Reshaping a nanobody against a helical repressor domain

The target is a Tetracyclin repressor SlmA-like C-terminal domain-containing protein: MTTAAAELETEVRRLRIRIISLTTAQLDEAAPPAASRRAAIREALTEFSQVGSEARPVPELADQNLADQVVVLLEHGLRSARTLPEPDRENRIDTLTEAAVRLRRTLA

The starting binder is a nanobody: QVQLVESGGGMVQPGGSLRLSCAASGFTFGVSRLSWVRRAPGKGPEWVSTIRGRGGTTSYAESVEGRFTISRDNAKNTLYLQMNSLKPEDTALYYCAKVVYLYPNTKKTYWGQGTQVTVSS

Predicted complex (target, then binder):
């Protein structure tokens, strides 16, 4: 049996692996509707913060930090959701998972 | 943009059955959490049932558990609600809903136009 939290954790691992595998040239490639994979990742970081971190600004760091930023924001979002009663807890986790899957598909 | 279109409502006698459909577009259907909500005359919205995208875990309001079944067909981007053993108190406008969390205390809910279910003799 797979919980909502376990599903999000799986998507976090998948995203980390995908992002660390991308070269600078691959990050520069167009990823519609985003201008590039780099832009898609940065837009997703903003979305992860909006859902799980009270829309706190996300620092724009060098490319080597992108995978770590994804992991940090999604894991923080998961921890924050765990403080909520149901059904809000599961709803927020599933919202983060949907956003994570959307990014992964864009990066493919 | 998210679009949800409900259909399948109608008039039915107590004890009867109906199957509602919700055609969905504008989002990644197969991973999305989706719900049925109903509004009886003169009442606010009442949550009926929810299905998760992955694993398909379902949940139901106590008032419908055992009588209603939520399901989805990801190939057709369609959500269903099978309603059996209908009672007059099930009379309502039924909506397919998608809830998106935007900020700690802010939710945006996307609804279709609804489909009317009337249970009477």
């Amino acid at each position: 049996m797979t919980t909502a939290a376990a599903e999000l954790e799986t998507e976090v691992r998948r995203l980390r692996i995908r992002i660390i595998s991308l070269t600078t040239a691959q990050l520069d490639e167009a990823a519609p509707p985003a201008a590039s994979r780099r832009a898609a990742i940065r837009e997703a970081l903003t979305e992860f913060s909006q859902v799980g971190s009270e829309a706190r600004p996300v620092p724009e760091l060098a490319d080597q930090n992108l995978a770590d930023q994804v992991v940090v924001l999604l894991e923080h979002g998961l921890r924050s959701a765990r403080t909520l009663p149901e059904p809000d807890r599961e709803n927020r986790i599933d919202t983060l998972t949907e956003a994570a899957v959307r990014l992964r598909r864009t990066l493919a | 943009q998210v679009q949800l279109v409900e259909s399948g409502g109608g008039m039915v006698q107590p004890g009867g059955s109906l199957r509602l459909s919700c055609a969905a577009s504008g989002f990644t259907f197969g991973v999305s959490r989706l719900s049925w909500v109903r509004r009886a005359p003169g009442k606010g919205p009442e949550w009926v049932s929810t299905i998760r995208g992955r694993g398909g875990t379902t949940s139901y309001a106590e008032s419908v558990e055992g009588r209603f079944t939520i399901s989805r067909d990801n190939a057709k981007n369609t959500l269903y609600l099978q309603m059996n053993s209908l009672k007059p108190e099930d009379t309502a406008l039924y909506y397919c809903a998608k809830v998106v969390y935007l900020y700690p205390n802010t939710k945006k809910t996307y609804w279709g136009q609804g489909t009317q279910v009337t249970v009477s003799s």

The site is mostly helical and rich in acidic residues. The binder's R33, R52, K98 and K107 form salt bridges across the target's E7, D88, E90, D94 and E98, while the target's R14, R104 and R105 provide a basic edge. Numbering runs sequentially along each chain, without an antibody scheme. All structures and changes in binding here come from computation, and none was measured.

The first candidate is R52Y, in CDR2. The arginine lies against the target's A4 and forms salt bridges with E7, E90 and D94. Predicted affinity falls, so the starting design remains the running best. The model cannot place the candidate reliably, probably because tyrosine offers no positive charge to this acidic cluster.

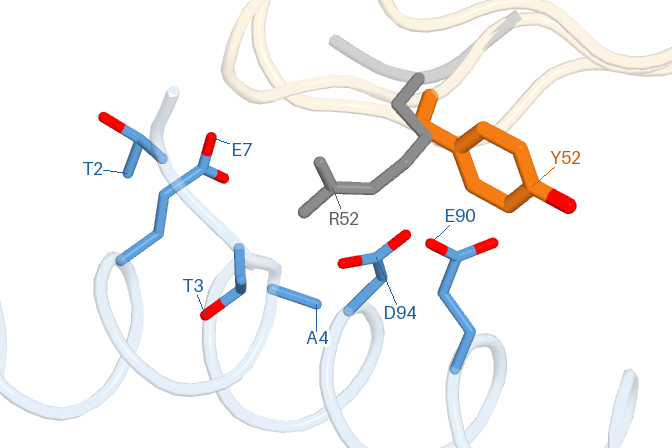
R52Y is laid onto the earlier pose near target E7, E90 and D94, with the old side chain gray, the new one orange and target residues blue. Each close-up shows one of several predicted models, with close polar atoms joined by dashes; the description keeps to bonds found in a majority of the models.

F27V/R52G changes the same arginine along with F27 in CDR1, which grazes the target's E98. Computed binding goes down, and the pair is dropped. No dependable pose emerges. Lost salt bridges are a plausible cause, though F27V may contribute.

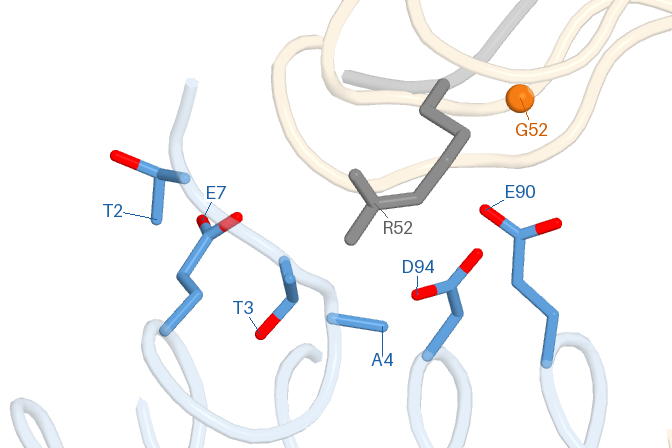
R52G is shown with target A4, E7, E90 and D94.

R54L replaces another CDR2 arginine, which rests on the target's E7 and pairs with E11 but also sits near R14 and R104. Predicted affinity rises, making this the running best. Leucine lies against the target's E7 and T97. Relief from like-charge repulsion appears to outweigh the lost salt bridge.

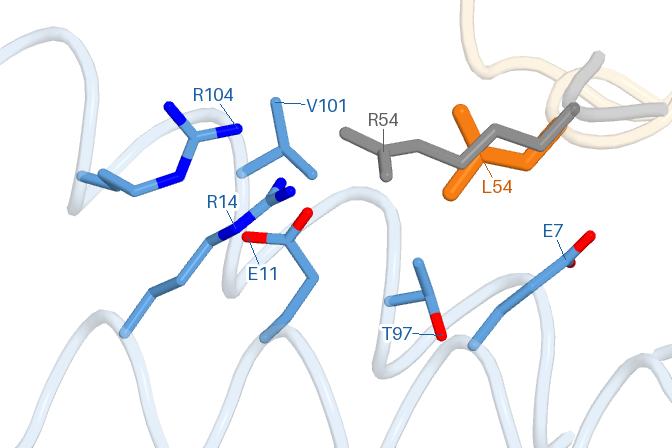
R54L is shown among target E7, E11, R14, T97 and R104.

R52V/Y103S alters the arginine at the acidic cluster and Y103 in CDR3, which touches the target's E54 and A55 and shares a backbone hydrogen bond with Q50. By the model, this candidate is far less likely to bind, and it is discarded. Its placement is uncertain. It gives up both a charge and an aromatic ring, and their effects cannot be separated.

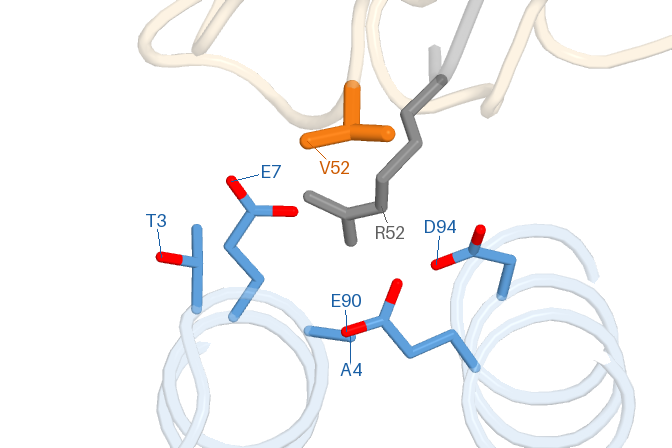
R52V is shown with target E7, E90 and D94.

Y101F removes the hydroxyl from a CDR3 tyrosine lying against the target's R92. Computed binding holds steady, and tyrosine stays. Phenylalanine contacts the target's N91 and R92, suggesting that the hydroxyl adds little.

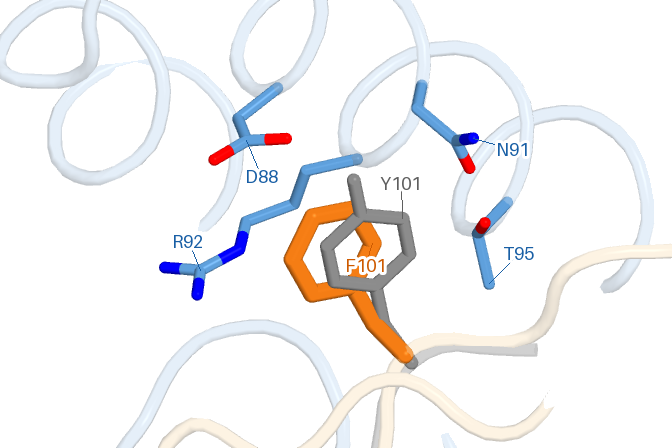
Y101F is shown beside target D88, N91, R92 and T95.

L54F puts a ring where leucine meets the target's E7 and T97. Predicted affinity is about the same, so leucine remains. The ring keeps those contacts and reaches the target's V101, but extra nonpolar surface seems to earn nothing here.

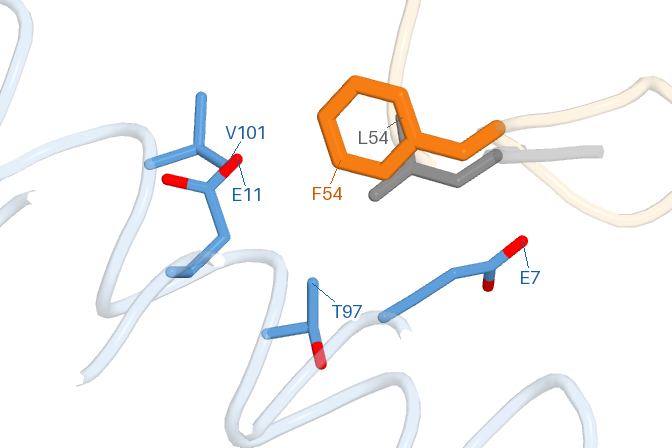
L54F is shown with target E7, E11, T97 and V101.

F27V/R52N changes the phenylalanine that brushes the target's E98 and the arginine that bridges E7, E90 and D94. Computed binding goes down sharply, and neither replacement is kept. The model finds no convincing arrangement. Asparagine is polar, but probably too short and lacking the charge to stand in for arginine; the share of F27V is unknown.

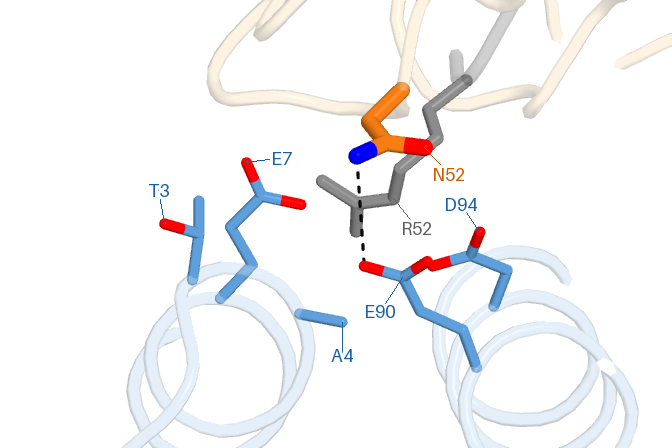
R52N is shown near target E7, E90 and D94.

Y103F alters the tyrosine beside the target's Q50, E54 and A55. The candidate is about as likely to bind, by the model, and is not adopted. Phenylalanine preserves the backbone hydrogen bond and touches the target's Q50 and E54, so this hydroxyl also looks dispensable.

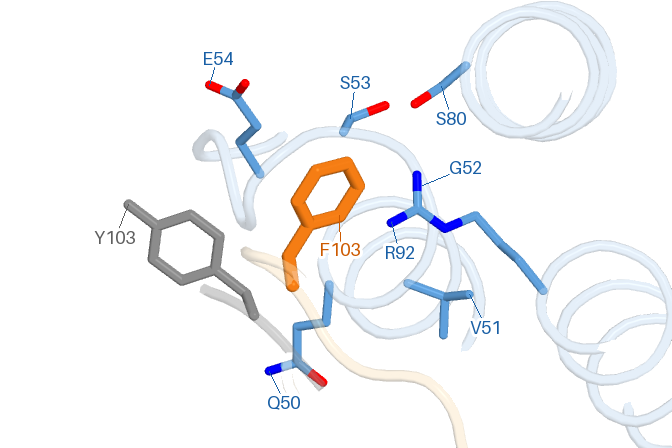
Y103F is shown along target Q50 through E54.

G30D adds an acidic side chain in CDR1, where glycine has no lasting target contact. Computed binding goes up, and G30D joins R54L in the running best. Aspartate forms a salt bridge with the target's R105, the likely source of the gain. Elsewhere, the binder's L102 picks up the target's V51, while K107 loses its bridge to the target's D88.

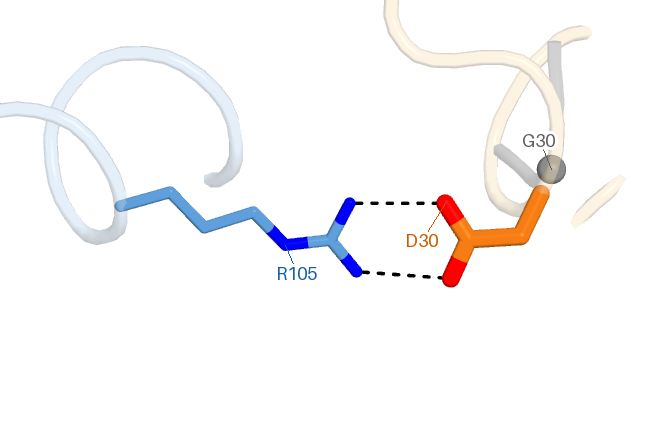
G30D is shown with target R105.

R52F exchanges the arginine at the target's E7, E90 and D94 for a nonpolar ring. Predicted affinity falls steeply, and arginine stays. No trustworthy pose is found. Bulk apparently cannot substitute for charge among these carboxylates.

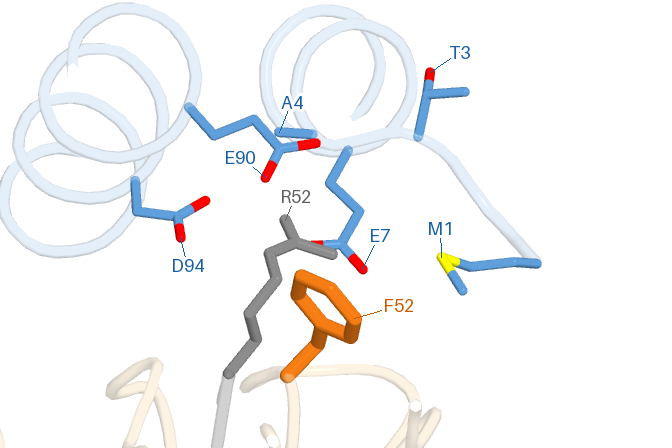
R52F is shown among target A4, E7, E90 and D94.

R52N/Y101F changes that arginine together with Y101, which now rests on the target's D88 and N91. By the model, the candidate is far less likely to bind, and the running best stands. N52 makes no stable contact, while F101 touches the target's L84, D88, N91 and R92. Since Y101F alone was neutral earlier, losing the arginine is the likelier cause.

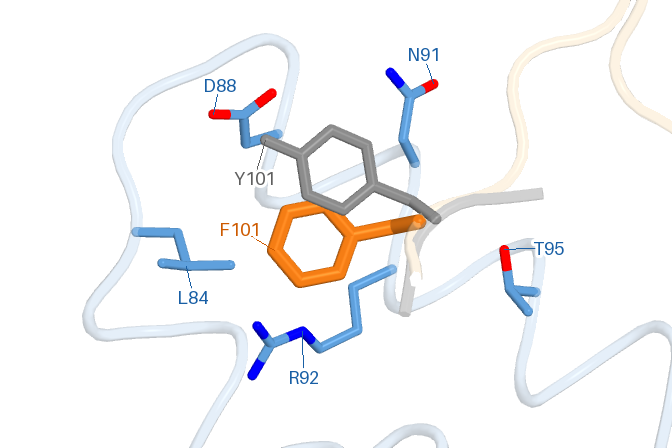
Y101F is shown with target L84, D88, N91 and R92.

L54I moves the branch point of a side chain now touching the target's E7. Computed binding hardly moves, and leucine is retained. Isoleucine makes the same contact, although some CDR3 contacts shift. The position seems to accept several hydrophobic shapes.

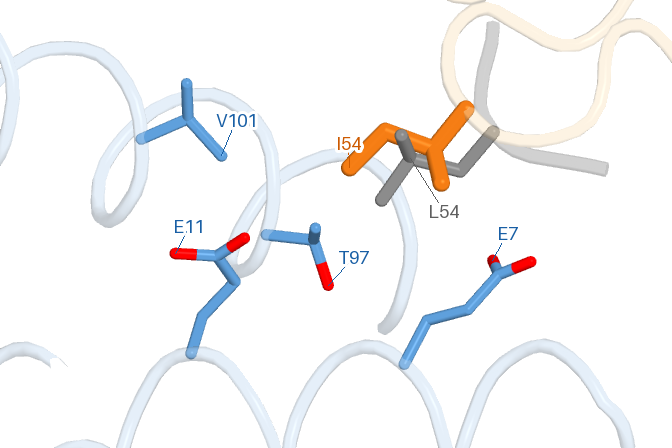
L54I is shown near target E7, E11, T97 and V101.

Y103R replaces a ring that now lies against the target's V51, G52, E54, S80 and R92. Predicted affinity is essentially unchanged, as is the running best. Arginine only skims the target's Q50 and A55, while the binder's R33 and P104 gain contacts. Either those compensate or the ring contributes little.

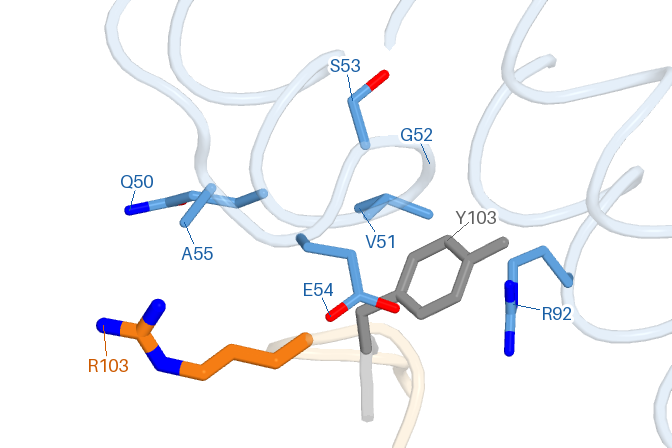
Y103R is shown beside target Q50 through A55 and R92.

G55F adds a large side chain in CDR2, where glycine just reaches the target's E7. The model finds this candidate more likely to bind, and it becomes the running best. Phenylalanine itself still only grazes E7, and L54 loses its packing there. The binder's R33 settles against the target's E90 and D94, and K107 regains its bridge to D88. The effect may be indirect, as the local contacts do not explain it.

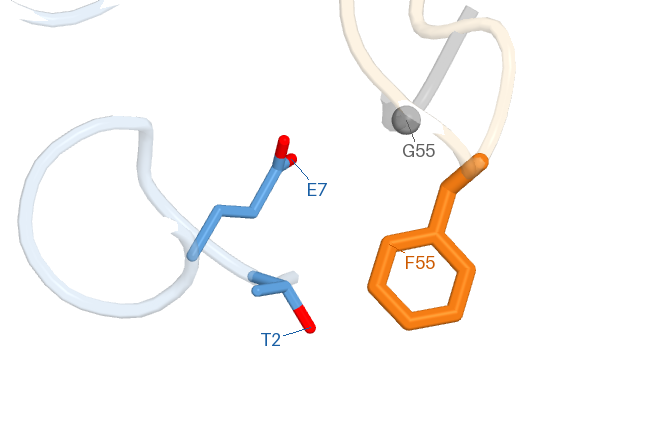
G55F is shown with target T2 and E7.

P104D/K107T changes a CDR3 proline with no persistent contact and the lysine paired with the target's D88. Computed binding goes down, so both replacements are set aside. Neither new residue holds a target contact. Losing the salt bridge and adding negative charge near an acidic surface could each be responsible.

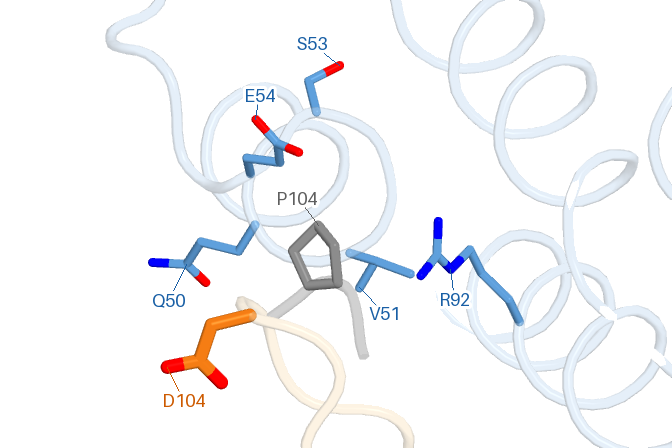
P104D is shown near target Q50, V51, S53, E54 and R92.

Y103R/P104Y changes the same proline and its neighbor Y103, which at this stage only brushes the target's Q50. Predicted affinity rises, and both enter the running best. R103 stays peripheral, but Y104 lies against the target's G52, S53, E54, S80 and R92, with backbone hydrogen bonds to Q50 and R92. Because Y103R alone was neutral earlier, the new tyrosine probably drives the gain, though the two may cooperate.

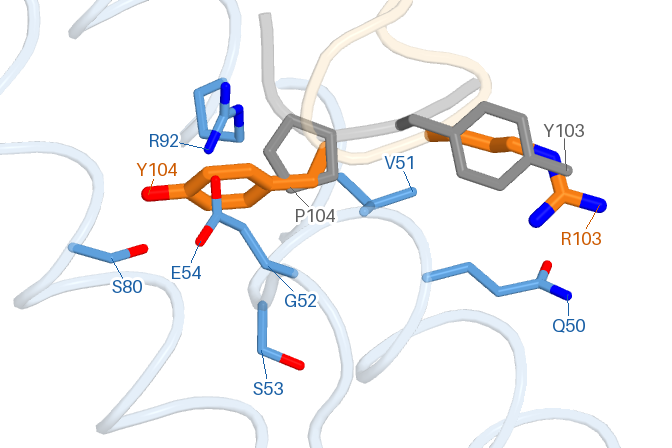
Y103R/P104Y is shown with target Q50 through E54, S80 and R92.

V99Y enlarges a CDR3 valine that touches the target's N91 and makes a backbone hydrogen bond to it. Computed binding stays level, and valine is kept. Tyrosine barely meets N91, and the contacts do not reveal why that costs so little.

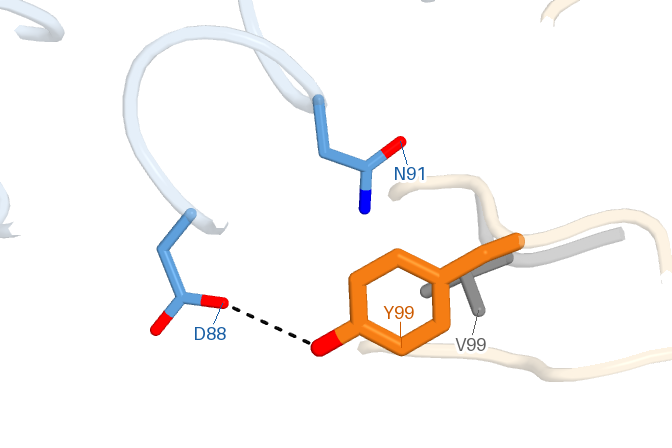
V99Y is shown beside target D88 and N91.

L54T/Y101V replaces L54, now loosely adjoining the target's E11, R14, V101, R104 and R105, and Y101, which rests on the target's N91, R92 and T95. Predicted affinity falls, and the pair is not kept. Threonine grazes the target's E7, while valine retains the tyrosine's contacts and adds V51. Elsewhere, the binder's R52 loses its bridge to E90 and V99 its hydrogen bond to N91. These losses may explain the fall, but neither replacement can be singled out.

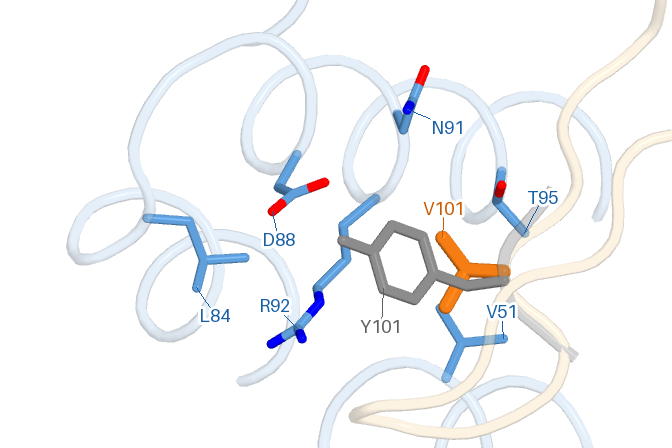
Y101V is shown among target V51, N91, R92 and T95.

L102Y replaces a CDR3 leucine in slight contact with the target's Q50 and V51. By the model, the candidate is less likely to bind, so leucine stays. Tyrosine engages those residues no more closely. The binder's Y101 gains a hydrogen bond to the target's D88 while V99 loses its own to N91, perhaps reflecting an unfavorable shift of the loop.

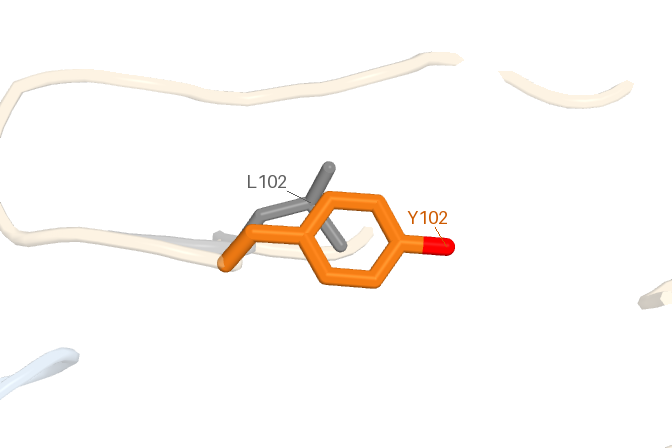
L102Y is shown with no target residue close enough to draw.

The best design overall carries G30D/R54L/G55F/Y103R/P104Y. Its interface is confidently predicted, and by the model it is far more likely to bind than the starting nanobody.

Its sequence is: QVQLVESGGGMVQPGGSLRLSCAASGFTFDVSRLSWVRRAPGKGPEWVSTIRGLFGTTSYAESVEGRFTISRDNAKNTLYLQMNSLKPEDTALYYCAKVVYLRYNTKKTYWGQGTQVTVSS

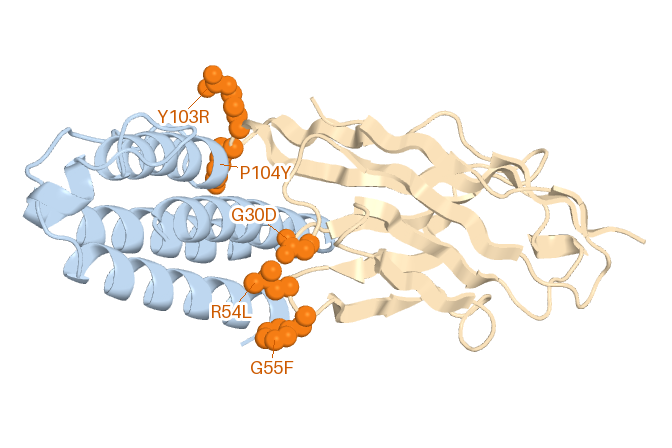
The final complex is shown with the target pale blue, the binder pale orange and side chains that differ from the start as orange spheres.

The predictions favor a binder that matches this target's charges patch by patch. Arginine at binder position 52, facing the target's E7, E90 and D94, is the clearest preference, since computed binding goes down in every candidate without it. The binder's R33, K98 and K107 meet acidic residues too, though none is tested alone. At the basic edge, the model prefers aspartate at position 30 and an uncharged, hydrophobic side chain at 54. It also favors phenylalanine at 55, for unclear reasons.

In CDR3, the predictions support tyrosine or phenylalanine at 101, against the target's N91 and R92, and tyrosine at 104, against the target's G52 through E54, while 103 tolerates either a ring or arginine. They argue against removing R52, placing positive charge beside the target's R14 and R104, enlarging L102 to tyrosine, or combining an acid at binder position 104 with the loss of K107.